Target, a phospholipase C from the Terrabacteria group: MKARCGISIPPVAAALPDVIDMAVAADVEGLDLVGIQDHPYNAQFGDTFAVIGACLAATGRVSLYPGVANLPLRTPAMLAKQAATFDLLSGGRFELGLGAGAFESGVVAMGGPARKGRAALMAIAEGIAIIRAEWRPGQLVSVVGAEYTVQGTEGGPAPAHDIGIWLGAMGPHALDLIGSAADGWVAPLPNWMPWDQWAEANARIDAVARSVGRDPRTITRMAALPGVVSDRPLHPNPRGTDPIHGSPEEWAEIIFGLARNAGFDTFIYWPPGFDVDQVQRFARQVVPLARNLLGED

Starting design, an 87-residue minibinder: MARRRRRKTERLREILEDIREELEEASELVLELSEEIDDDDDDWDDDDDDDISQAKEQLEFMFWMLNALENAAEKLEEEVEEEEEEE

Here is the predicted structure of the unmutated complex.
Amino acid sequence: MKARCGISIPPVAAALPDVIDMAVAADVEGLDLVGIQDHPYNAQFGDTFAVIGACLAATGRVSLYPGVANLPLRTPAMLAKQAATFDLLSGGRFELGLGAGAFESGVVAMGGPARKGRAALMAIAEGIAIIRAEWRPGQLVSVVGAEYTVQGTEGGPAPAHDIGIWLGAMGPHALDLIGSAADGWVAPLPNWMPWDQWAEANARIDAVARSVGRDPRTITRMAALPGVVSDRPLHPNPRGTDPIHGSPEEWAEIIFGLARNAGFDTFIYWPPGFDVDQVQRFARQVVPLARNLLGED
Amino acid sequence: MARRRRRKTERLREILEDIREELEEASELVLELSEEIDDDDDDWDDDDDDDISQAKEQLEFMFWMLNALENAAEKLEEEVEEEEEEE
């Protein structure tokens, strides 16, 4: 499977033209993905889905995804409708990152439901089922769960392609849910999951996928890679979790290691600020070196 | 003049390295606190305290800003090095 590469961008409301310029840069440079972060309770950020719509309209090839959508503040039936609409408008360039909404009081302050632990996980599982049912036209949706009841609405529209549902998660039950029911994992920033846990997390997803008869290679594994592409050599990273501040060659070696030793297949650069040059350097210098190390043409 | 500017860019880099070290230590402490405050029981995925969740999000944004400042500082160093070679 060919490695996919992309960027992640915060939708800073004071800099929305810069956000769009970054997405356009990723598109022009031939990257695969642009993630727009979703923190609806943060007053500094604009709405992720509105920004995605603008980015899709300004681009022609790159796929957009919320990285990741706050489920408590964005109900599953409406997520399904929005996702299918973006996908139809773009000719198949939308993917759905989905998360439990870890900052509960921020969710509640915006009028969303209080959920933690088991309830949050059940809401994700039920949300996936509702979203997929909503994408199947011609039948009434009927999902009755502990956290959601969606019953009696007709499914549709169908998306333009099979939209991936990728979960942002780090706990063991959430990793199990990825293995059994999701299309991918959006791994947390390295700060929150120590280096030695990444391989174990991917192995856990693999094992659960196999236990339910799924081929684990069909489940996308997305690493978050903050840092700076630099002309200066990287100092050793003793924690294995620090942002990467190093040469294109050092970036490529780290990506190679994450692919071969940790099980990642998708590499999402978090560039410094809104620096289009950094997007260009990642795409032109890092990605080709990483693909060469991985044996890709 | 270029010599004085080079010393300022070197000092800026030193300051940013110190800041990075402190932020990295802060993130380690936040992670440790997250694990200590999580008194569960354990069959269920860890719930962070709301203050821990907010701290994690703020630190993520601070690292993003620090990366931006380090990148800008590197560009300033390159400009000063070019000025020295031309002068």

All structures and binding effects described here were computed, and none was measured.

The binder met the site with two helices and an acidic connecting loop. The loop lay near target Lys116 and His173. Helix 2 ran from target Phe103, past Trp192 and Pro272, to Asp231, with helix 1 alongside. Below, residues belong to the binder unless marked as the target's.

## Mutant 1

Asp47Glu/Ala68Pro/Glu74Asp/Glu78Gln changed the loop and helix 2. Asp47 had touched target Lys116 and Gly117, Ala68 had rested on target Pro272, and both glutamates had lain near target Asp231, with Glu74 hydrogen bonding to target Ser230. Predicted binding was far weaker than that of the starting design. No reliable binding mode emerged. Proline, which cannot donate a backbone hydrogen bond, probably disrupted helix 2, but its effect was not isolated.

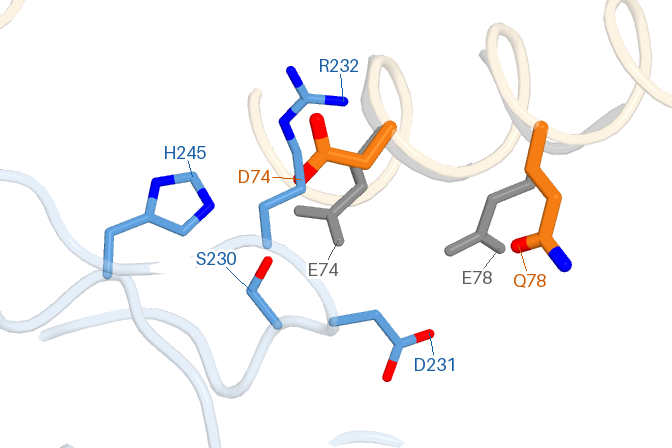
Glu74Asp/Glu78Gln overlaid on the starting pose near target Ser230, Asp231 and Arg232, with old side chains gray, new ones orange and target residues blue. The close-ups each come from a single predicted structure, whose polar contacts are dashed; a bond that most other predictions lack is treated as absent in the text.

## Mutant 2

Asp45Asn/Glu57Pro replaced a loop aspartate hydrogen bonded to the backbone of target His173 and Ala174, and a glutamate touching target His39 and Tyr41. Modeling suggested that the binder lost much of its affinity. The complex was too uncertain to read, though a proline within helix 2 was again the likeliest cause.

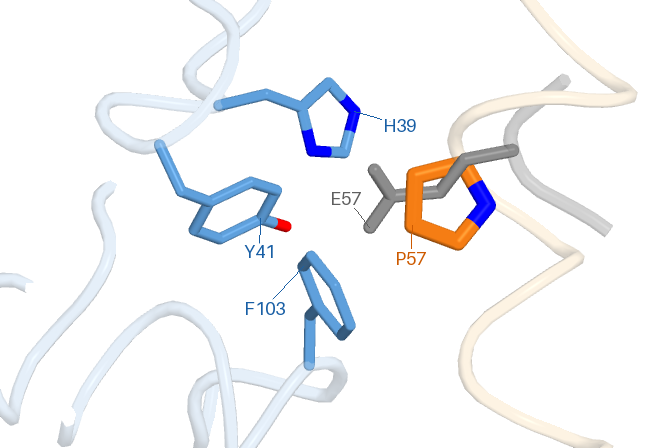
Glu57Pro beside target His39, Tyr41 and Phe103.

## Mutant 3

Asp47Gln/Trp64His altered the loop beside target Lys116 and a helix 2 tryptophan that lay against target Pro10, Gly273 and Phe274 and hydrogen bonded to the backbone of target Pro271. The change sharply decreased predicted affinity. His64 touched only target Gly273. Its smaller ring probably underfilled the site, although lost loop hydrogen bonds may have contributed.

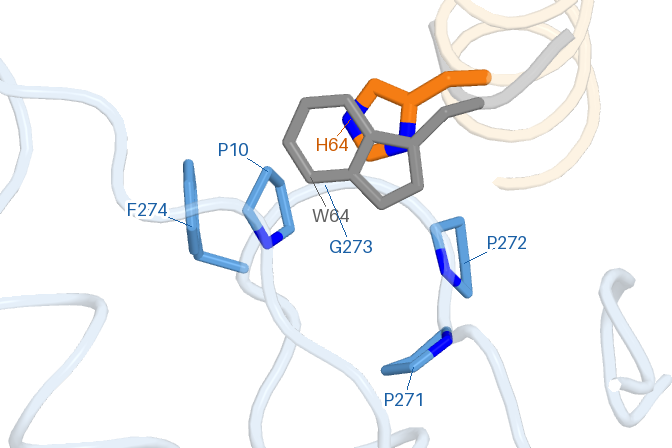
Trp64His with target Pro10 and Pro271 to Phe274.

## Mutant 4

Asp47Glu/Lys56Leu/Glu70Leu/Asn71Gln replaced residues touching target Lys116, Trp192, His245 and Asp275, respectively, the last two through hydrogen bonds. The mutant was expected to fall far short of the starting design in binding. It could not be placed reliably, so contacts offered no explanation.

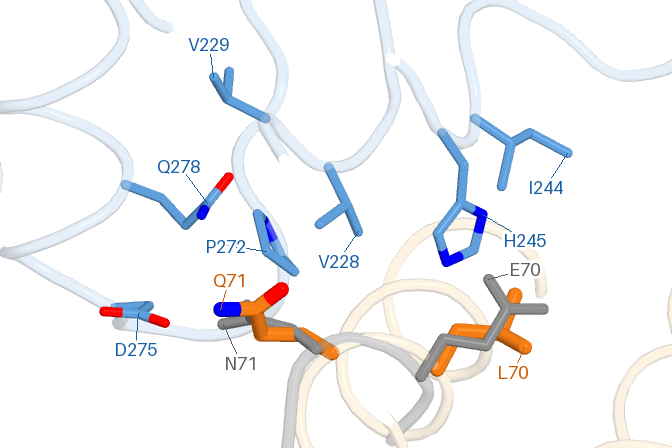
Glu70Leu/Asn71Gln near target Val228, His245, Pro272 and Asp275.

## Mutant 5

Arg13Ile/Ser53Val/Asn67Val/Glu74Ser involved both helices. Arg13 had sat near target Arg232, Ser53 and Glu74 had hydrogen bonded to target Ala102 and Ser230, respectively, and Asn67 had fitted against target Gly227, Val228 and Pro272. Together, the mutations were predicted to disfavor binding. Hydrogen bonds from positions 53 and 74 disappeared, and Val67 traded target Val228 for Pro243. These losses plausibly outweighed any relief of charge repulsion.

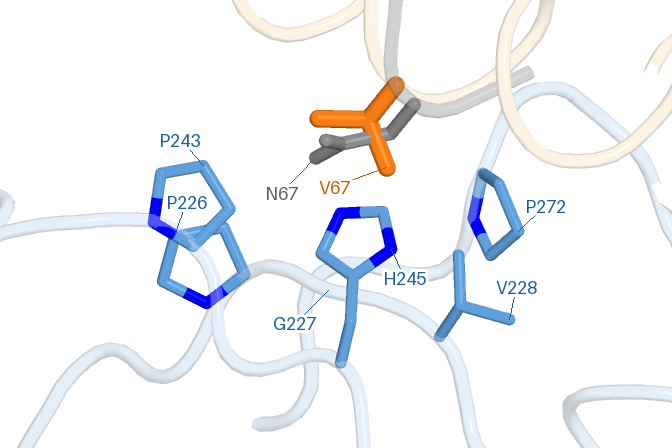
Asn67Val among target Gly227, Val228, Pro243 and Pro272.

## Mutant 6

Lys56Glu/Phe63Trp reversed a charge beside target Trp192 and enlarged a ring resting on target Pro243. Computed binding was weaker than that of the starting design. Both contacts survived, but Leu59 left target Trp192 and Ser53 lost its hydrogen bond to target Ala102, suggesting that helix 2 settled less well.

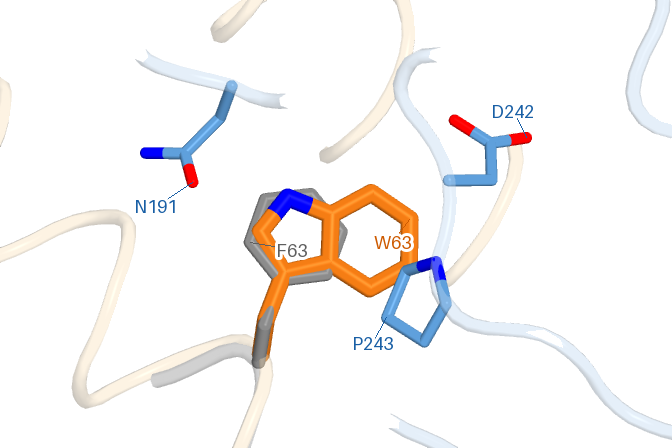
Phe63Trp beside target Asn191, Asp242 and Pro243.

## Mutant 7

Glu28Lys/Asp47Asn replaced the helix 1 salt bridge partner of target Arg239 and the loop aspartate hydrogen bonded to target Gly117. In the model, the binder retained about the same affinity, and neither mutation was kept. Lys28 had no lasting contact and Asn47 only grazed the target. A new hydrogen bond from Asn67 to target His245 and less repulsion near target Asp231 may have compensated.

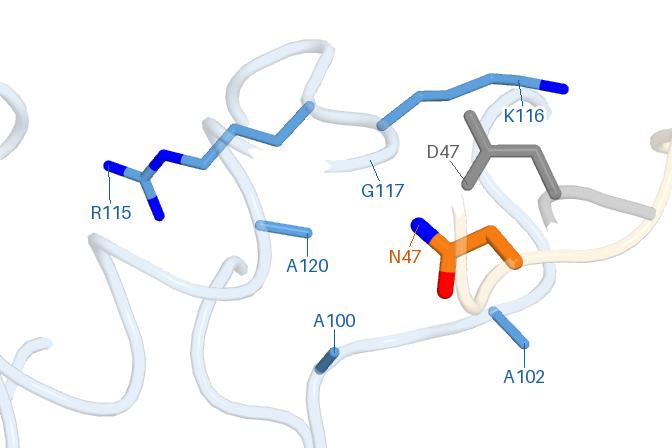
Asp47Asn near target Ala100, Lys116, Gly117 and Ala120.

## Mutant 8

Phe61Thr/Asn67Val replaced a ring on target Phe45 and an amide against target Gly227, Val228 and Pro272. The change greatly decreased predicted affinity. Thr61 lost contact, Val67 left target Val228, and Asp50 lost its hydrogen bonds to target Glu104 and Ser105. Two beta-branched residues, which suit helices poorly, may have unsettled helix 2.

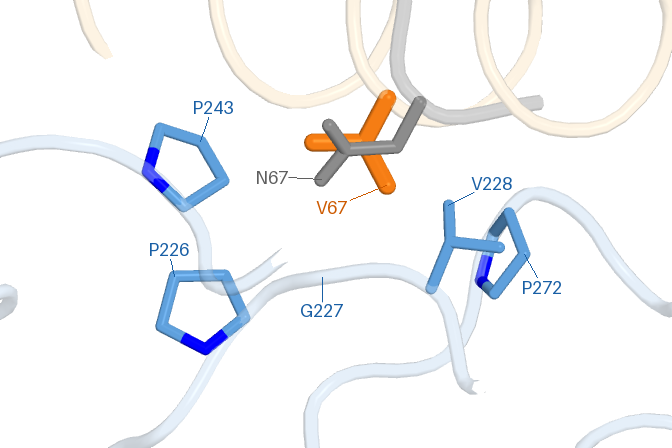
Asn67Val beside target Gly227, Val228, Pro243 and Pro272.

## Mutant 9

Glu28Gln/Asp48Ser neutralized two acids, one paired with target Arg239 and the other hydrogen bonded through its backbone to target Lys116. The mutant was expected to roughly equal the starting design in binding and was not kept. Ser48 preserved the backbone bond, which did not involve the side chain. Gln28 lost the salt bridge, which therefore seemed dispensable.

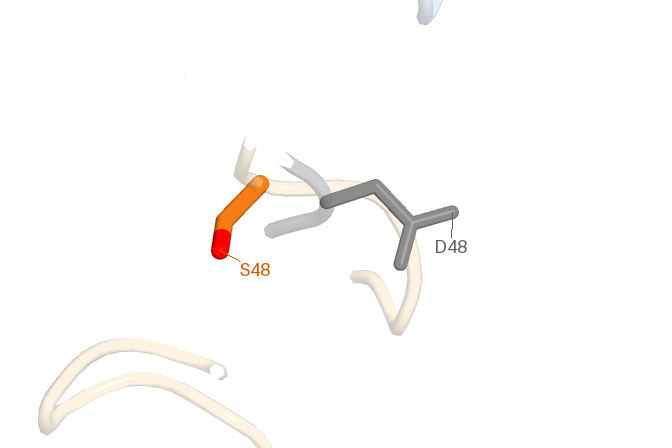
Asp48Ser, with no target residue close enough to be drawn.

## Mutant 10

Glu28Pro/Asp45Arg/Phe61Tyr/Glu78Gln changed neighbors of target Arg239, His173, Phe45 and Asp231, respectively. Its predicted influence on binding was about neutral, so the starting design stayed. Pro28 and Arg45 lost contact, Tyr61 merely brushed target Gln44, and Gln78 hydrogen bonded to target Asp231. Removing repulsion there may have balanced the losses.

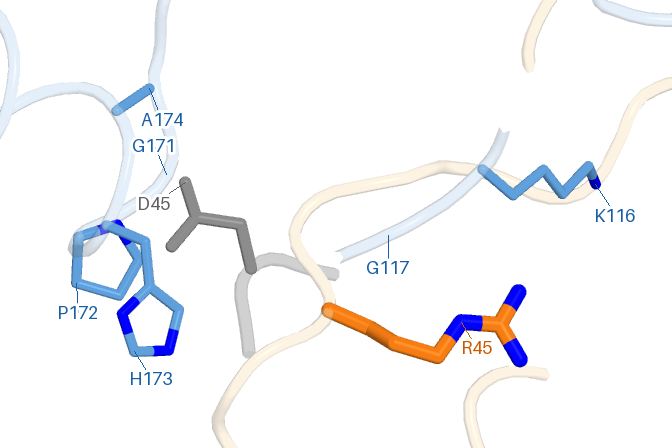
Asp45Arg near target Lys116 and Gly171 to Ala174.

## Mutant 11

Asp45Glu/Asp50Glu/Leu59Asp/Glu78Lys altered residues beside target His173, Ser105, Trp192 and Asp231, respectively. Modeled binding was far weaker than that of the starting design. Glu45 lost contact, the longer Glu50 no longer hydrogen bonded to the backbone of target Glu104 and Ser105, and Asp59, a charged replacement for a nonpolar side chain, left target Trp192. These losses apparently overwhelmed a new salt bridge from Lys78 to target Asp231.

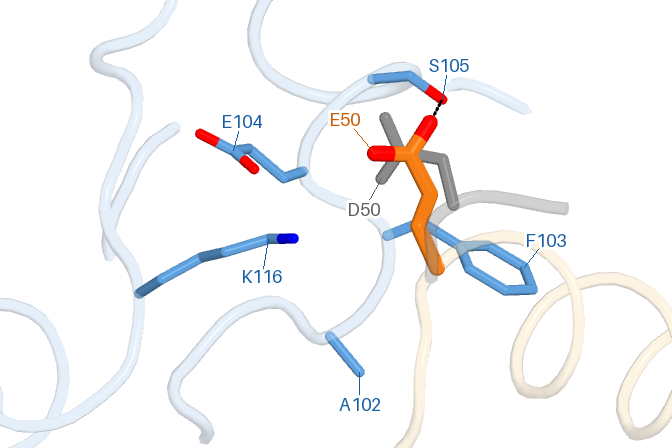
Asp50Glu beside target Phe103, Glu104 and Ser105.

## Mutant 12

Glu57Tyr/Phe61Arg replaced a glutamate hydrogen bonded to target Tyr41 and the ring on target Phe45. Modeling suggested little change in affinity, and the pair was not kept. Tyr57 bonded instead to target Asn42, while Arg61 still lay against target Phe45, its long side chain perhaps standing in for the ring.

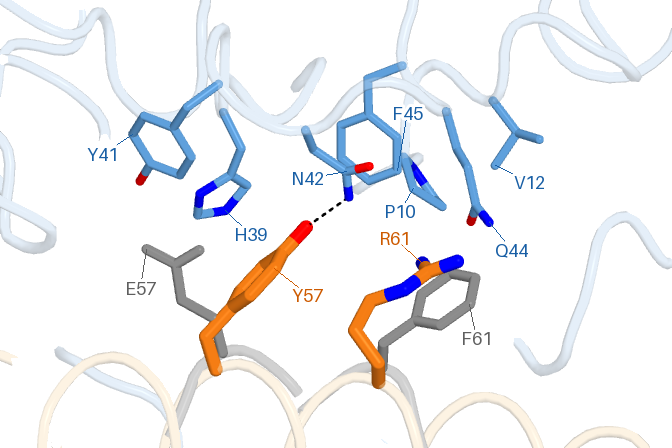
Glu57Tyr/Phe61Arg near target His39, Tyr41, Asn42 and Phe45.

## Mutant 13

Asp47Phe/Leu66Asp replaced the loop aspartate at target Lys116 and Gly117 and a helix 2 leucine with no lasting target contact. The change increased predicted affinity, making this the best design so far. Phe47 nestled against target Ala100, Gly117, Ala120 and Leu121, and Asp46 gained hydrogen bonds to target His173. Asp66 stayed off the interface, so the ring covering this nonpolar patch was the likelier cause, though neither mutation was tested alone.

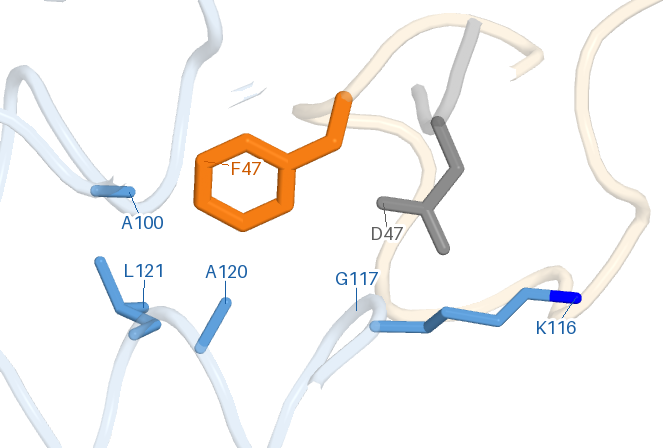
Asp47Phe among target Ala100, Gly117, Ala120 and Leu121.

## Mutant 14

Ser53Thr/Glu57Met/Glu70Gln/Glu78Arg, added to mutant 13, changed neighbors of target Ala102, Tyr41, His245 and Asp231, respectively. The mutant was expected to surpass the best design so far in binding, and all four mutations were carried forward. Thr53 and Met57 both touched target Phe103 and Trp192, Gln70 rested on target His245, and Arg78 formed a salt bridge with target Asp231. Flexible, nonpolar methionine plausibly suited the aromatic cluster, while arginine turned repulsion into attraction, but the mutations' shares could not be separated.

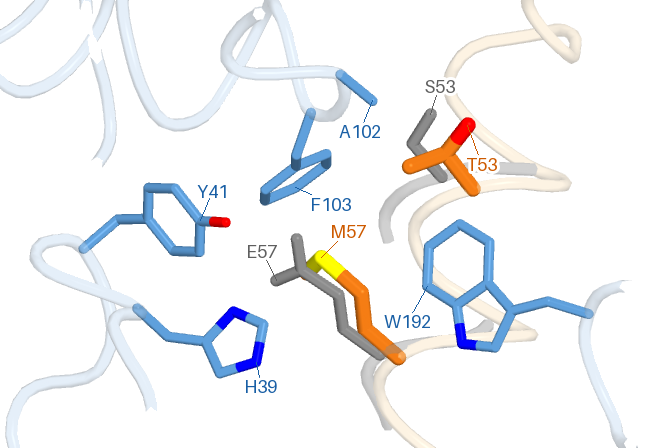
Ser53Thr/Glu57Met with target Tyr41, Ala102, Phe103 and Trp192.

## Mutant 15

Asn67Val/Glu77Asn replaced an asparagine now hydrogen bonded to target His245 and a glutamate paired with target Arg232. The mutations were predicted to disfavor binding relative to mutant 14. Both polar interactions vanished, as did the contact from position 67 to target Val228, and any of these losses could have mattered.

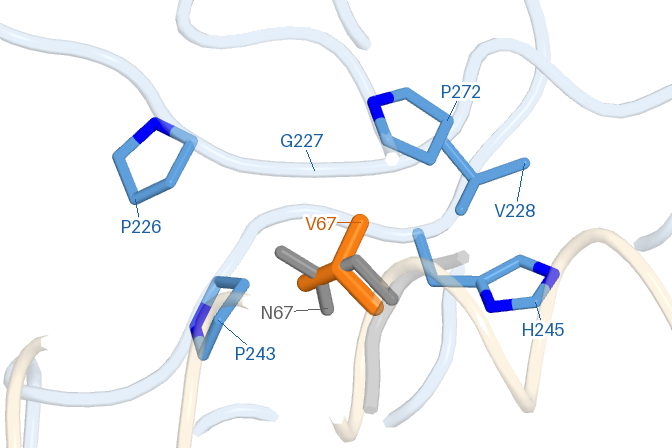
Asn67Val near target Val228, Pro243, His245 and Pro272.

## Mutant 16

Trp64Phe/Glu87Leu changed the tryptophan hydrogen bonded to target Pro271 and a terminal residue off the interface. Predicted binding was weaker than that of the best design so far. Phe64 still touched target Pro10, Gly273 and Phe274 but lacked the indole NH, suggesting that the hydrogen bond mattered alongside ring size.

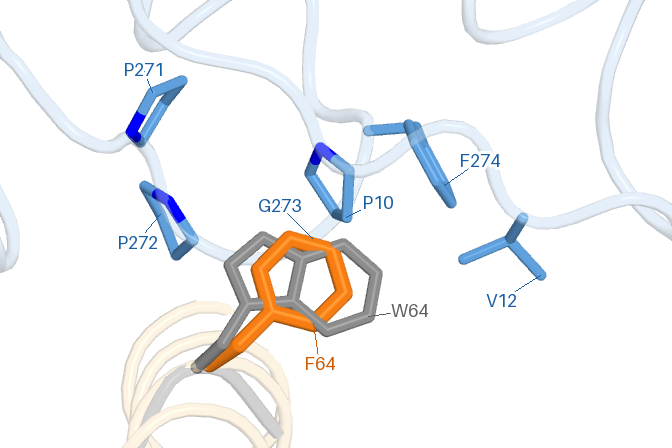
Trp64Phe beside target Pro10, Pro271, Gly273 and Phe274.

## What the predictions favored

The best design overall was mutant 14, carrying Asp47Phe/Ser53Thr/Glu57Met/Leu66Asp/Glu70Gln/Glu78Arg: MARRRRRKTERLREILEDIREELEEASELVLELSEEIDDDDDDWDDFDDDDITQAKMQLEFMFWMDNALQNAAEKLEREVEEEEEEE

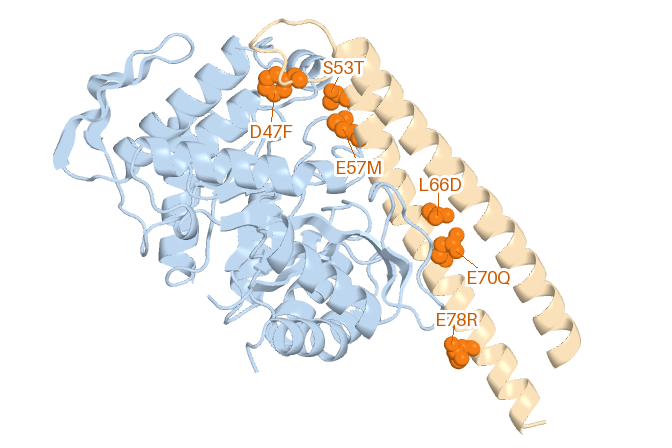
The final complex, with the target pale blue, the binder pale orange and side chains that differ from the start as orange spheres.

The predictions favored an intact helix 2, with tryptophan at 64 to supply both a broad ring and a hydrogen bond, asparagine at 67 beside target Val228 and His245, and a short aspartate at 50 to meet the backbone of target Glu104 and Ser105. Predicted gains came with phenylalanine at 47 on the nonpolar patch around target Ala120, and with a set that included threonine at 53 and methionine at 57 against target Phe103 and Trp192, plus arginine at 78 opposite target Asp231. Because mutations came in groups, these preferences remained inferences.

Position 28 appeared tolerant, even of proline, and position 61 accepted tyrosine or arginine in the combinations tried. The predictions argued against proline in helix 2, smaller rings at 64 and valine at 67, and more tentatively against a longer acid at 50, an acid at 59 or threonine at 61.